Student: I'm trying to picture the patch that a nanobody covers on a bacterial DUF433 domain-containing protein. These are the two chains, numbered straight along each sequence rather than by an antibody scheme.
Target: MRDKELLERITIDSRVMARKPVIRGTWLTAEYILNLLANGATKEEILEEYKGFTQEDICACILFASKALRKRH
Starting nanobody: QVQLVETGGGLVQAGGSLRLSCAASGNIDNIKRVGWYRQAPGKQRELVAAITFPGIIDYADSVQGRFTISRDNAKNAVYLQMNSLTPEDTAVYFCNAIKGKGYRLSDIQDYWGQGTQVTVSS

In silico complex, binder last:
Amino acid sequence: MRDKELLERITIDSRVMARKPVIRGTWLTAEYILNLLANGATKEEILEEYKGFTQEDICACILFASKALRKRH
Amino acid sequence: QVQLVETGGGLVQAGGSLRLSCAASGNIDNIKRVGWYRQAPGKQRELVAAITFPGIIDYADSVQGRFTISRDNAKNAVYLQMNSLTPEDTAVYFCNAIKGKGYRLSDIQDYWGQGTQVTVSS
Repeated sequence: MRDKELLERITIDSRVMARKPVIRGTWLTAEYILNLLANGATKEEILEEYKGFTQEDICACILFASKALRKRH
Repeated sequence: QVQLVETGGGLVQAGGSLRLSCAASGNIDNIKRVGWYRQAPGKQRELVAAITFPGIIDYADSVQGRFTISRDNAKNAVYLQMNSLTPEDTAVYFCNAIKGKGYRLSDIQDYWGQGTQVTVSS
């Protein structure tokens, strides 16, 4: 999947958060998903817990964070 | 079926502090997110602080470091501590609650309070 298509899954939605990006169509932030991974959750566990998520949604969160790190430097 | 009541607004001098309260009543099960919005005359309503069920907090850039959102689950209340106030913070402040059973925005309802006026004099 091209980076552009993947990144379209992440948006800022003022109904949910002021600055923090969310997975499109949900109230869950990319940061929240990344924190689950950082605390040891597997992609499989996340997909089971959050019905309707796809592996692409999780990959989008990771790619978004990677791009944000480039912008900081 | 959720009622939100904001209190704590008023007139304060620049540099001062106010604490806003948002009390929720009615059918409050499954409130997933509470946000404080403000609307100044001639401007669009903007989200200034939010707190979600897992405890994720976010602030607008204009209030980061000065405002603190917190939650008291025993009292079904959310607070906004506003420090170092400036005239630019003058607005009507609204509490908004998002209630939902899933994680998708299509499955949520939101509720609004009537607002409380905050006026910061120079």
What does the covered surface look like?

Tutor: It is mostly loops. One stretch runs from D13 to K20, with M17 offering a greasy spot and R15, R19 and K20 bringing positive charge. Beside it lies R24 to T29, where W27 and L28 are the large hydrophobic residues. E31, Y32 and N35 on a helix form one edge, and Y50 to F53 another. Much of the target's backbone is exposed, so hydrogen bonds to it matter alongside greasy contact. Keep in mind that both the structures and the binding effects we discuss are computed; nobody has measured them in a laboratory.

Student: Let me start in CDR3 with Y103->I. What's the verdict on that swap?

Tutor: Favourable: binding is predicted to improve, so this variant becomes the parent. Y103 sits against the target's W27, L28 and Y50, and shares a backbone hydrogen bond with W27. I103 gives up the W27 contacts but reaches T26, L28, Y50, G52 and F53. A compact, greasy side chain probably suits this mostly hydrophobic pocket.

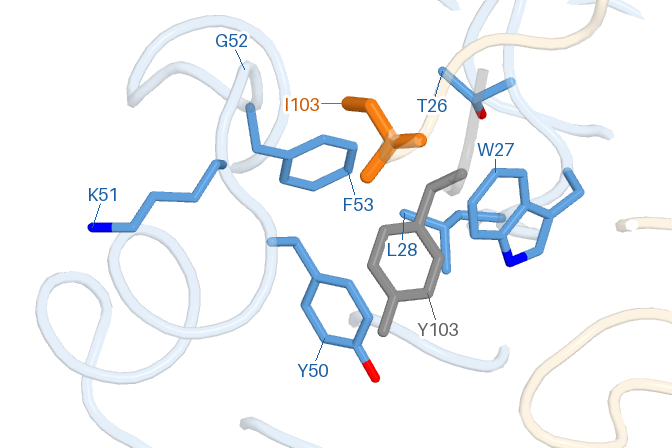
Close-up of Y103->I, with the old side chain in gray, the new one in orange and target residues, including W27, L28, Y50 and F53, in blue. Here and below, any dashes link polar atoms that lie close in one sampled model; the text follows the consensus of the predictions, so the two can differ.

Student: Now CDR2, with T52->L. Does it improve binding, or is it a liability?

Tutor: It's a liability, with weaker binding predicted, so the parent stays. T52 touches the target's M17 and W27. L52 keeps both and adds V16 and T29, yet nearby I56 loses L28 and T29, and I98 loses R15. The bulkier leucine may gain its contacts at its neighbours' expense.

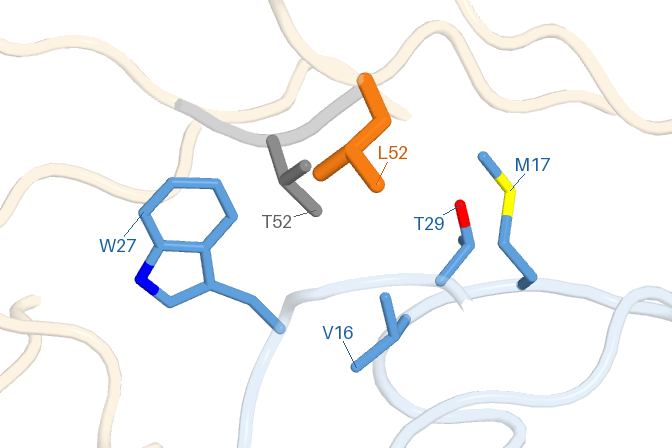
Close-up of T52->L beside target residues V16, M17, W27 and T29.

Student: Back in CDR3, take I103->W plus R104->Y. Should that variant be considered a downgrade from the parent?

Tutor: Yes, a large downgrade by prediction, and the parent is kept. I103 fills the pocket around L28, Y50 and F53, while R104's side chain hydrogen-bonds to the backbone of the target's R24 and rests on T26. With both changed, the model can't settle on a placement, so there are no new contacts to read. Tryptophan is far bulkier than isoleucine and may not fit, but the pair can't tell us which swap does the harm.

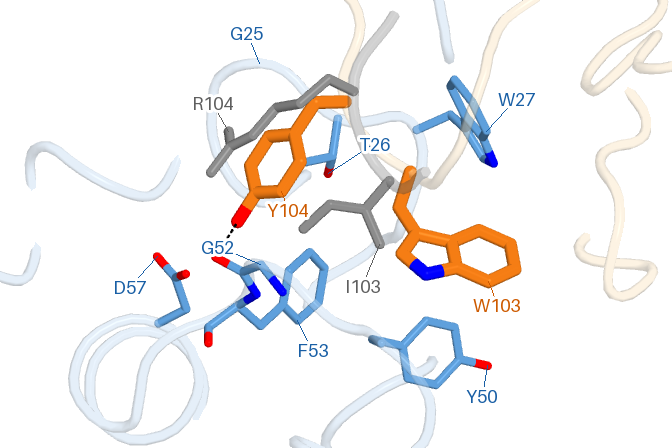
Close-up of I103->W plus R104->Y, with target residues including T26, W27, Y50 and F53.

Student: In CDR1, R33->K keeps the positive charge. Does it render the binder less effective at binding the target?

Tutor: Yes, much less effective, according to the predictions, so the parent doesn't change. R33's side chain hydrogen-bonds to the backbone of both R15 and V16 on the target, and also lies against V16. With K33 the modelled complex loses its definition. Charge alone is evidently not enough; lysine probably can't match arginine's several hydrogen bonds.

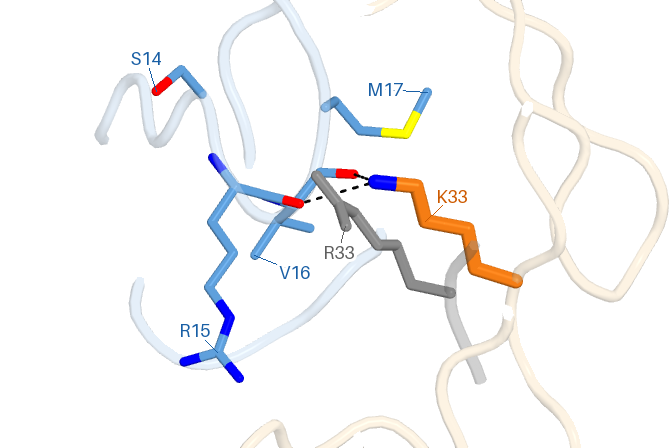
Close-up of R33->K, with target residues S14, R15, V16 and M17.

Student: What about R33->E plus I98->E, which puts acids in CDR1 and CDR3? Would that be considered an affinity-maturing change?

Tutor: No, it is predicted to erode affinity badly, and the parent stands. R33 holds the R15 and V16 backbone, and I98 rests on the target's R15. No trustworthy arrangement emerges for the variant. Glutamate is shorter than arginine and opposite in charge, so it probably can't take over R33's role, though I98->E may share the blame.

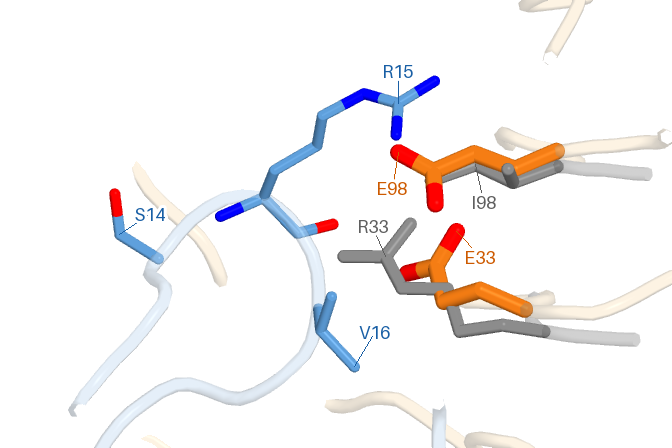
Close-up of R33->E plus I98->E, laid onto the earlier design's pose, with target residues S14, R15 and V16.

Student: Next is Y59->H in CDR2 plus R104->E in CDR3. What's the verdict?

Tutor: Unfavourable, with much weaker binding predicted; the parent remains. Y59 only grazes the target's A18 and R19, whereas R104 bonds to the backbone of R24 and rests on T26. The variant's position on the target is left unresolved. Glutamate replaces a long positive side chain with a shorter negative one, which may cost the R24 contact. This pair alone doesn't separate the two swaps.

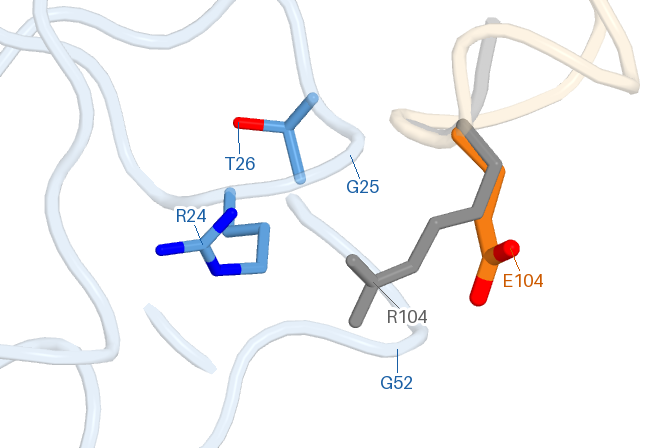
Close-up of R104->E, with target residues R24, G25, T26 and G52.

Student: Staying in CDR2, does F53->S plus D58->Q improve binding, or is it a liability?

Tutor: It's a serious liability in the predictions, so the parent is unchanged. The binder's F53 just brushes the target's W27. D58 does much more: it touches M17, R19 and K20, and its side chain hydrogen-bonds to the backbone of A18, R19 and K20. The model offers no dependable placement for the variant. Glutamine is polar but uncharged, so losing the negative charge beside R19 and K20 is a likely cost, though F53->S could contribute.

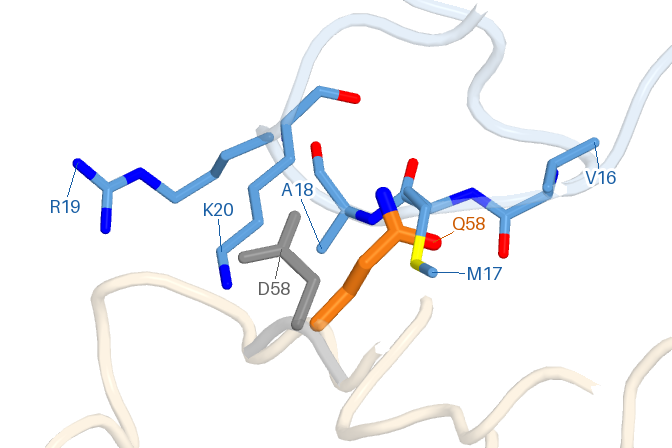
Close-up of D58->Q, laid onto the earlier design's pose, with target residues V16, M17, A18, R19 and K20.

Student: Then there's D58->Y in CDR2 plus I103->L in CDR3. Is that variant a downgrade from the parent?

Tutor: Yes, a steep downgrade by prediction, and it isn't carried forward. D58's contacts with M17 to K20 and I103's pocket around L28, Y50 and F53 are both at stake, and the computed complex is too uncertain to show what replaces them. Tyrosine also removes the negative charge near R19 and K20, a plausible cause. Leucine is so close to isoleucine in character that its share is hard to judge.

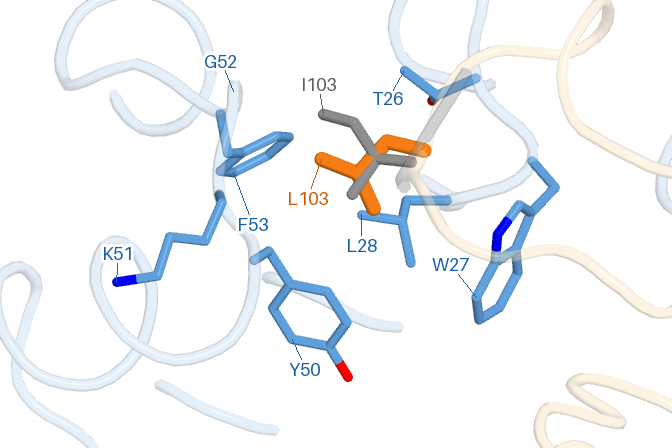
Close-up of I103->L, with target residues including W27, L28, Y50 and F53.

Student: G102->P, also in CDR3, is a single swap. Does it render the binder less effective?

Tutor: Yes, far less effective, the predictions say, so the parent holds. G102 lies at the edge of the target's W27, and P102 does the same. Elsewhere contacts shuffle: L47 gains S14 and I56 gains E31, while T52 loses W27 and I103 loses G52. Those changes don't explain so large a drop. Proline is much stiffer than glycine, so strain in the loop is a possible reason.

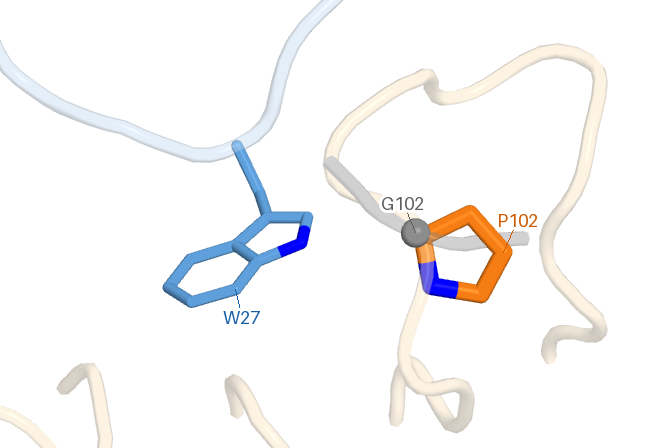
Close-up of G102->P beside target residue W27.

Student: Here is Y59->H by itself. Would it be considered an affinity-maturing change?

Tutor: No, affinity is predicted to stay flat, and the parent is retained. Y59 grazes A18 and R19; H59 makes a backbone hydrogen bond to R19, with no visible benefit overall. This is useful for the earlier pair: since Y59->H is neutral alone, R104->E probably accounts for most of that loss.

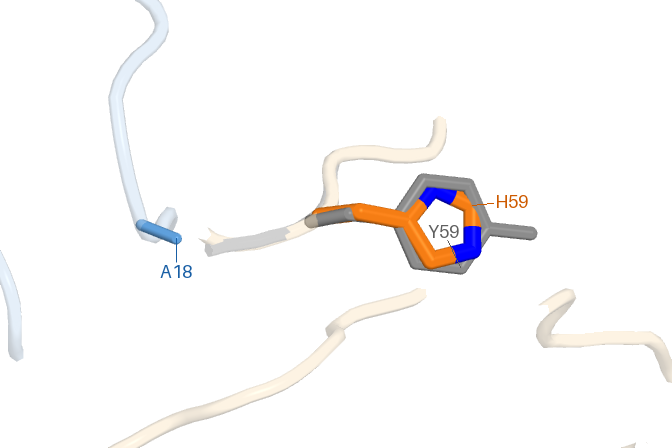
Close-up of Y59->H beside target residue A18.

Student: In CDR3 again, what's the verdict on I103->F plus R104->H?

Tutor: Unfavourable, with weaker binding predicted, so the parent stays. F103 keeps all of I103's contacts and adds W27 and K51, plus backbone hydrogen bonds to W27. H104 bonds to the backbone of G25 instead of R24, and T52 loses M17. So more contact at 103 doesn't bring better predicted binding. The larger aromatic ring or the loss of arginine could be responsible.

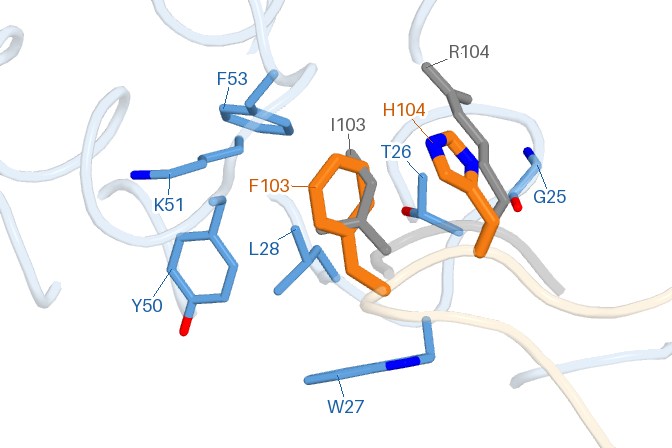
Close-up of I103->F plus R104->H, with target residues including G25, W27, L28, Y50 and F53.

Student: Consider K32->R in CDR1 plus I57->T in CDR2. Does the pair improve binding, or is it a liability?

Tutor: It improves binding, and by a large predicted margin, so this variant is the new parent. Yet both positions keep their contacts: residue 32 rests on W27, and residue 57 makes a backbone hydrogen bond to K20. Around them, L47 gains S14, I56 trades L28 for E31, and L105 gains G25, while I98 loses R15. None of this clearly explains the size of the gain, and the two swaps can't be credited separately.

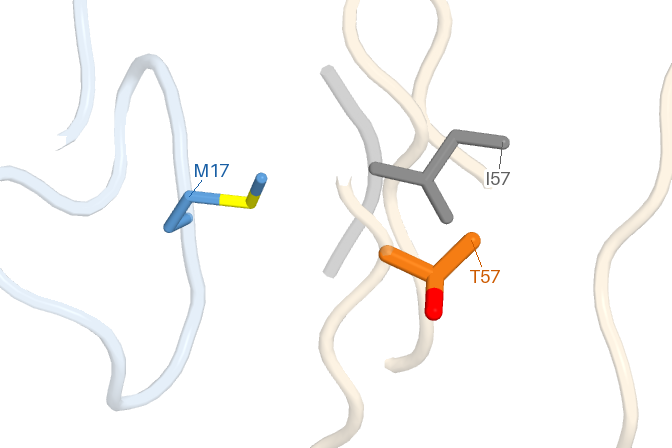
Close-up of I57->T beside target residue M17.

Student: On that parent, take R33->K plus T52->L. Is the variant a downgrade?

Tutor: Yes, a downgrade by prediction, and the parent is kept. This time the model does place the complex. K33 still bonds to the backbone of R15 and touches V16, but it loses the hydrogen bond to V16's backbone. L52 adds W27 and T29 to M17. The extra greasy contact evidently doesn't make up for the loss, in line with arginine being the better fit at 33.

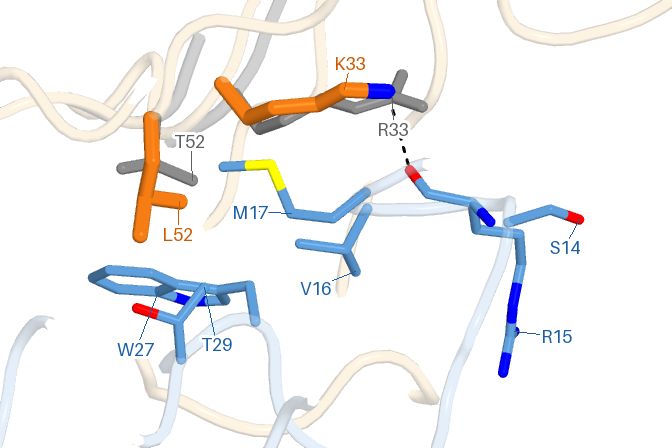
Close-up of R33->K plus T52->L, with target residues including R15, V16, M17 and W27.

Student: How about R33->Y in CDR1 plus I108->T in CDR3? Does that render the binder less effective?

Tutor: Yes, much less effective in the predictions, so the parent stands. Y33 keeps V16 but loses the hydrogen bond to R15's backbone. Residue 108 has no steady contact before or after. Y37 shifts its hydrogen bond from S14 to R15, and L47 loses S14. Tyrosine lacks arginine's charge and probably can't hold both backbone sites, though I108->T isn't ruled out as a contributor.

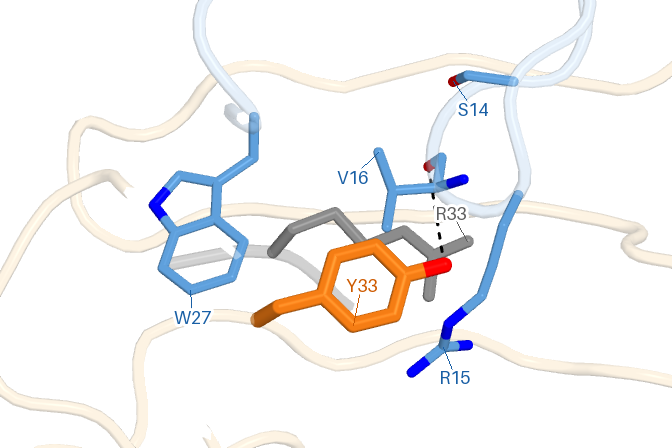
Close-up of R33->Y, with target residues S14, R15, V16 and W27.

Student: D29->S is in CDR1 too. Would it be considered affinity-maturing?

Tutor: No, affinity is expected to stay flat, and the parent is unchanged. Neither D29 nor S29 has a steady contact with the target, so a neutral result is unsurprising.

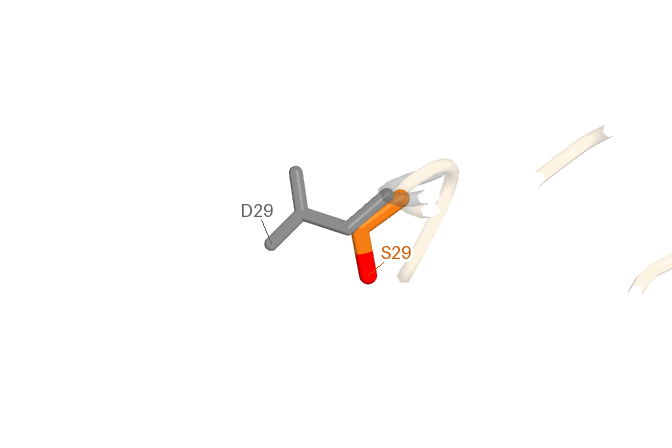
Close-up of D29->S, where no target residue is close enough to be drawn.

Student: R33->K alone can be asked again, now on the newer parent. What's the verdict?

Tutor: Unfavourable, with much weaker binding predicted, so the parent remains. R33 again holds the backbone of R15 and V16, and K33 again leaves the model without a settled complex. The same swap therefore fares badly on two parents. Oddly, the drop is smaller when T52->L accompanies it, and the contacts don't explain why.

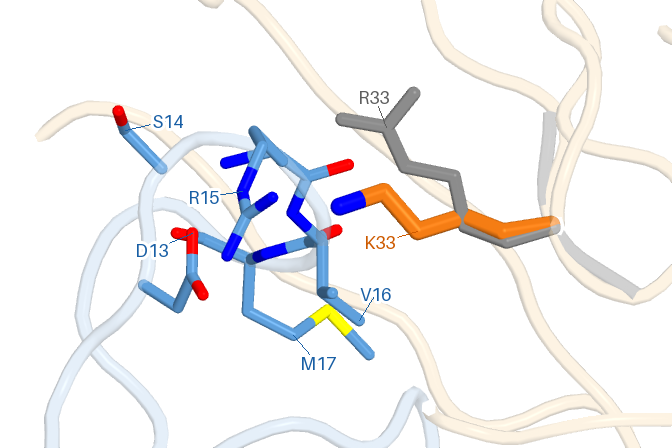
Close-up of R33->K, laid onto the earlier design's pose, with target residues including S14, R15, V16 and M17.

Student: Now Y59->V in CDR2 plus I108->A in CDR3. Does this improve binding, or is it a liability?

Tutor: It improves binding, the predictions suggest, and the variant becomes the parent. V59 keeps the backbone hydrogen bond to R19, and A108 now skims R15. Nearby, A50 gains M17, I98 regains R15 and L105 adds a backbone hydrogen bond to R15, while R104 loses T26. Smaller side chains may let the loops settle closer, but the pair doesn't show which swap matters.

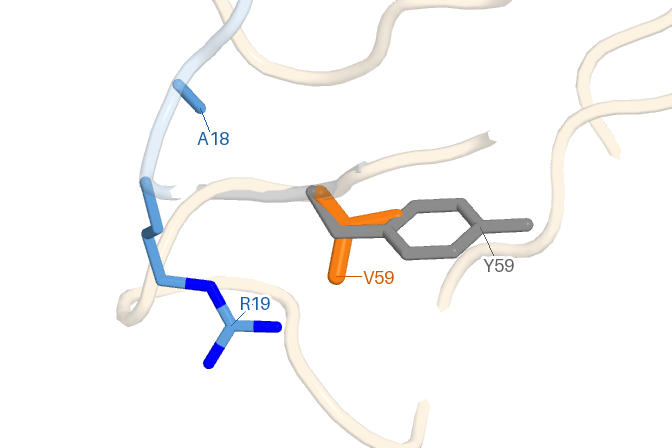
Close-up of Y59->V beside target residues A18 and R19.

Student: And D58->P plus V59->R, neighbours in CDR2? Is that variant a downgrade?

Tutor: Yes, a large one by prediction, so the parent stays. D58 touches M17 through K20, bonds to the backbone of A18, R19 and K20, and forms a salt bridge with R19. The variant gets no reliable placement. Proline can't supply that charge, and R59 adds a positive one near R19, so either swap could hurt.

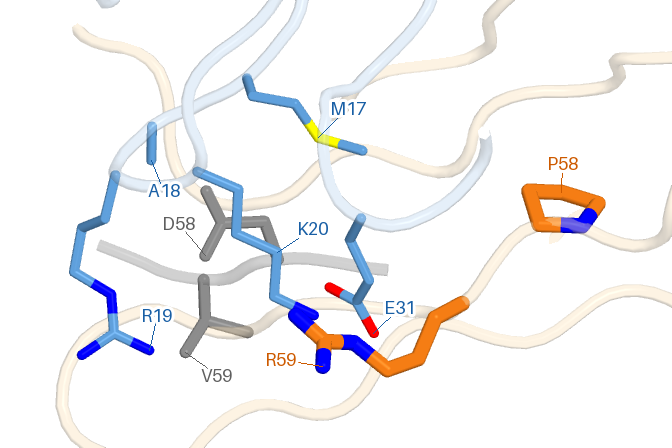
Close-up of D58->P plus V59->R, laid onto the earlier design's pose, with target residues including M17, A18, R19 and K20.

Student: So which design comes out on top?

Tutor: The current parent, which carries K32->R, I57->T, Y59->V, Y103->I and I108->A. It is predicted to bind far better than the starting nanobody.
Final design: QVQLVETGGGLVQAGGSLRLSCAASGNIDNIRRVGWYRQAPGKQRELVAAITFPGITDVADSVQGRFTISRDNAKNAVYLQMNSLTPEDTAVYFCNAIKGKGIRLSDAQDYWGQGTQVTVSS

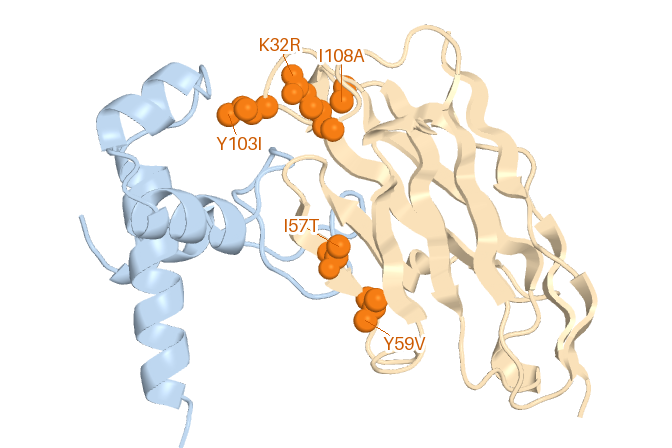
The whole final complex, with the target in pale blue, the binder in pale orange and the side chains that differ from the start as orange spheres.

Student: What does this target want from a binder?

Tutor: The predictions favor arginine at 33, where its side chain holds the backbone of R15 and V16; lysine, glutamate and tyrosine all fare worse there. They favor aspartate at 58, facing R19 and K20, though every replacement was paired with another swap. At 103, compact, greasy isoleucine beats tyrosine in the pocket of L28, Y50 and F53; the larger aromatics lose too, but only in pairs. Keep glycine at 102 and small threonine at 52, since proline and leucine there are predicted to cost binding. R104 is best left alone, particularly from a negative charge, although it isn't among the final design's main contacts. R32 with T57, and V59 with A108, are favored as pairs, with individual credit unresolved. Position 29 looks free to vary. Above all, avoid judging a swap by added contacts alone: L52 and F103 both touch more of the target, in variants predicted to bind less well.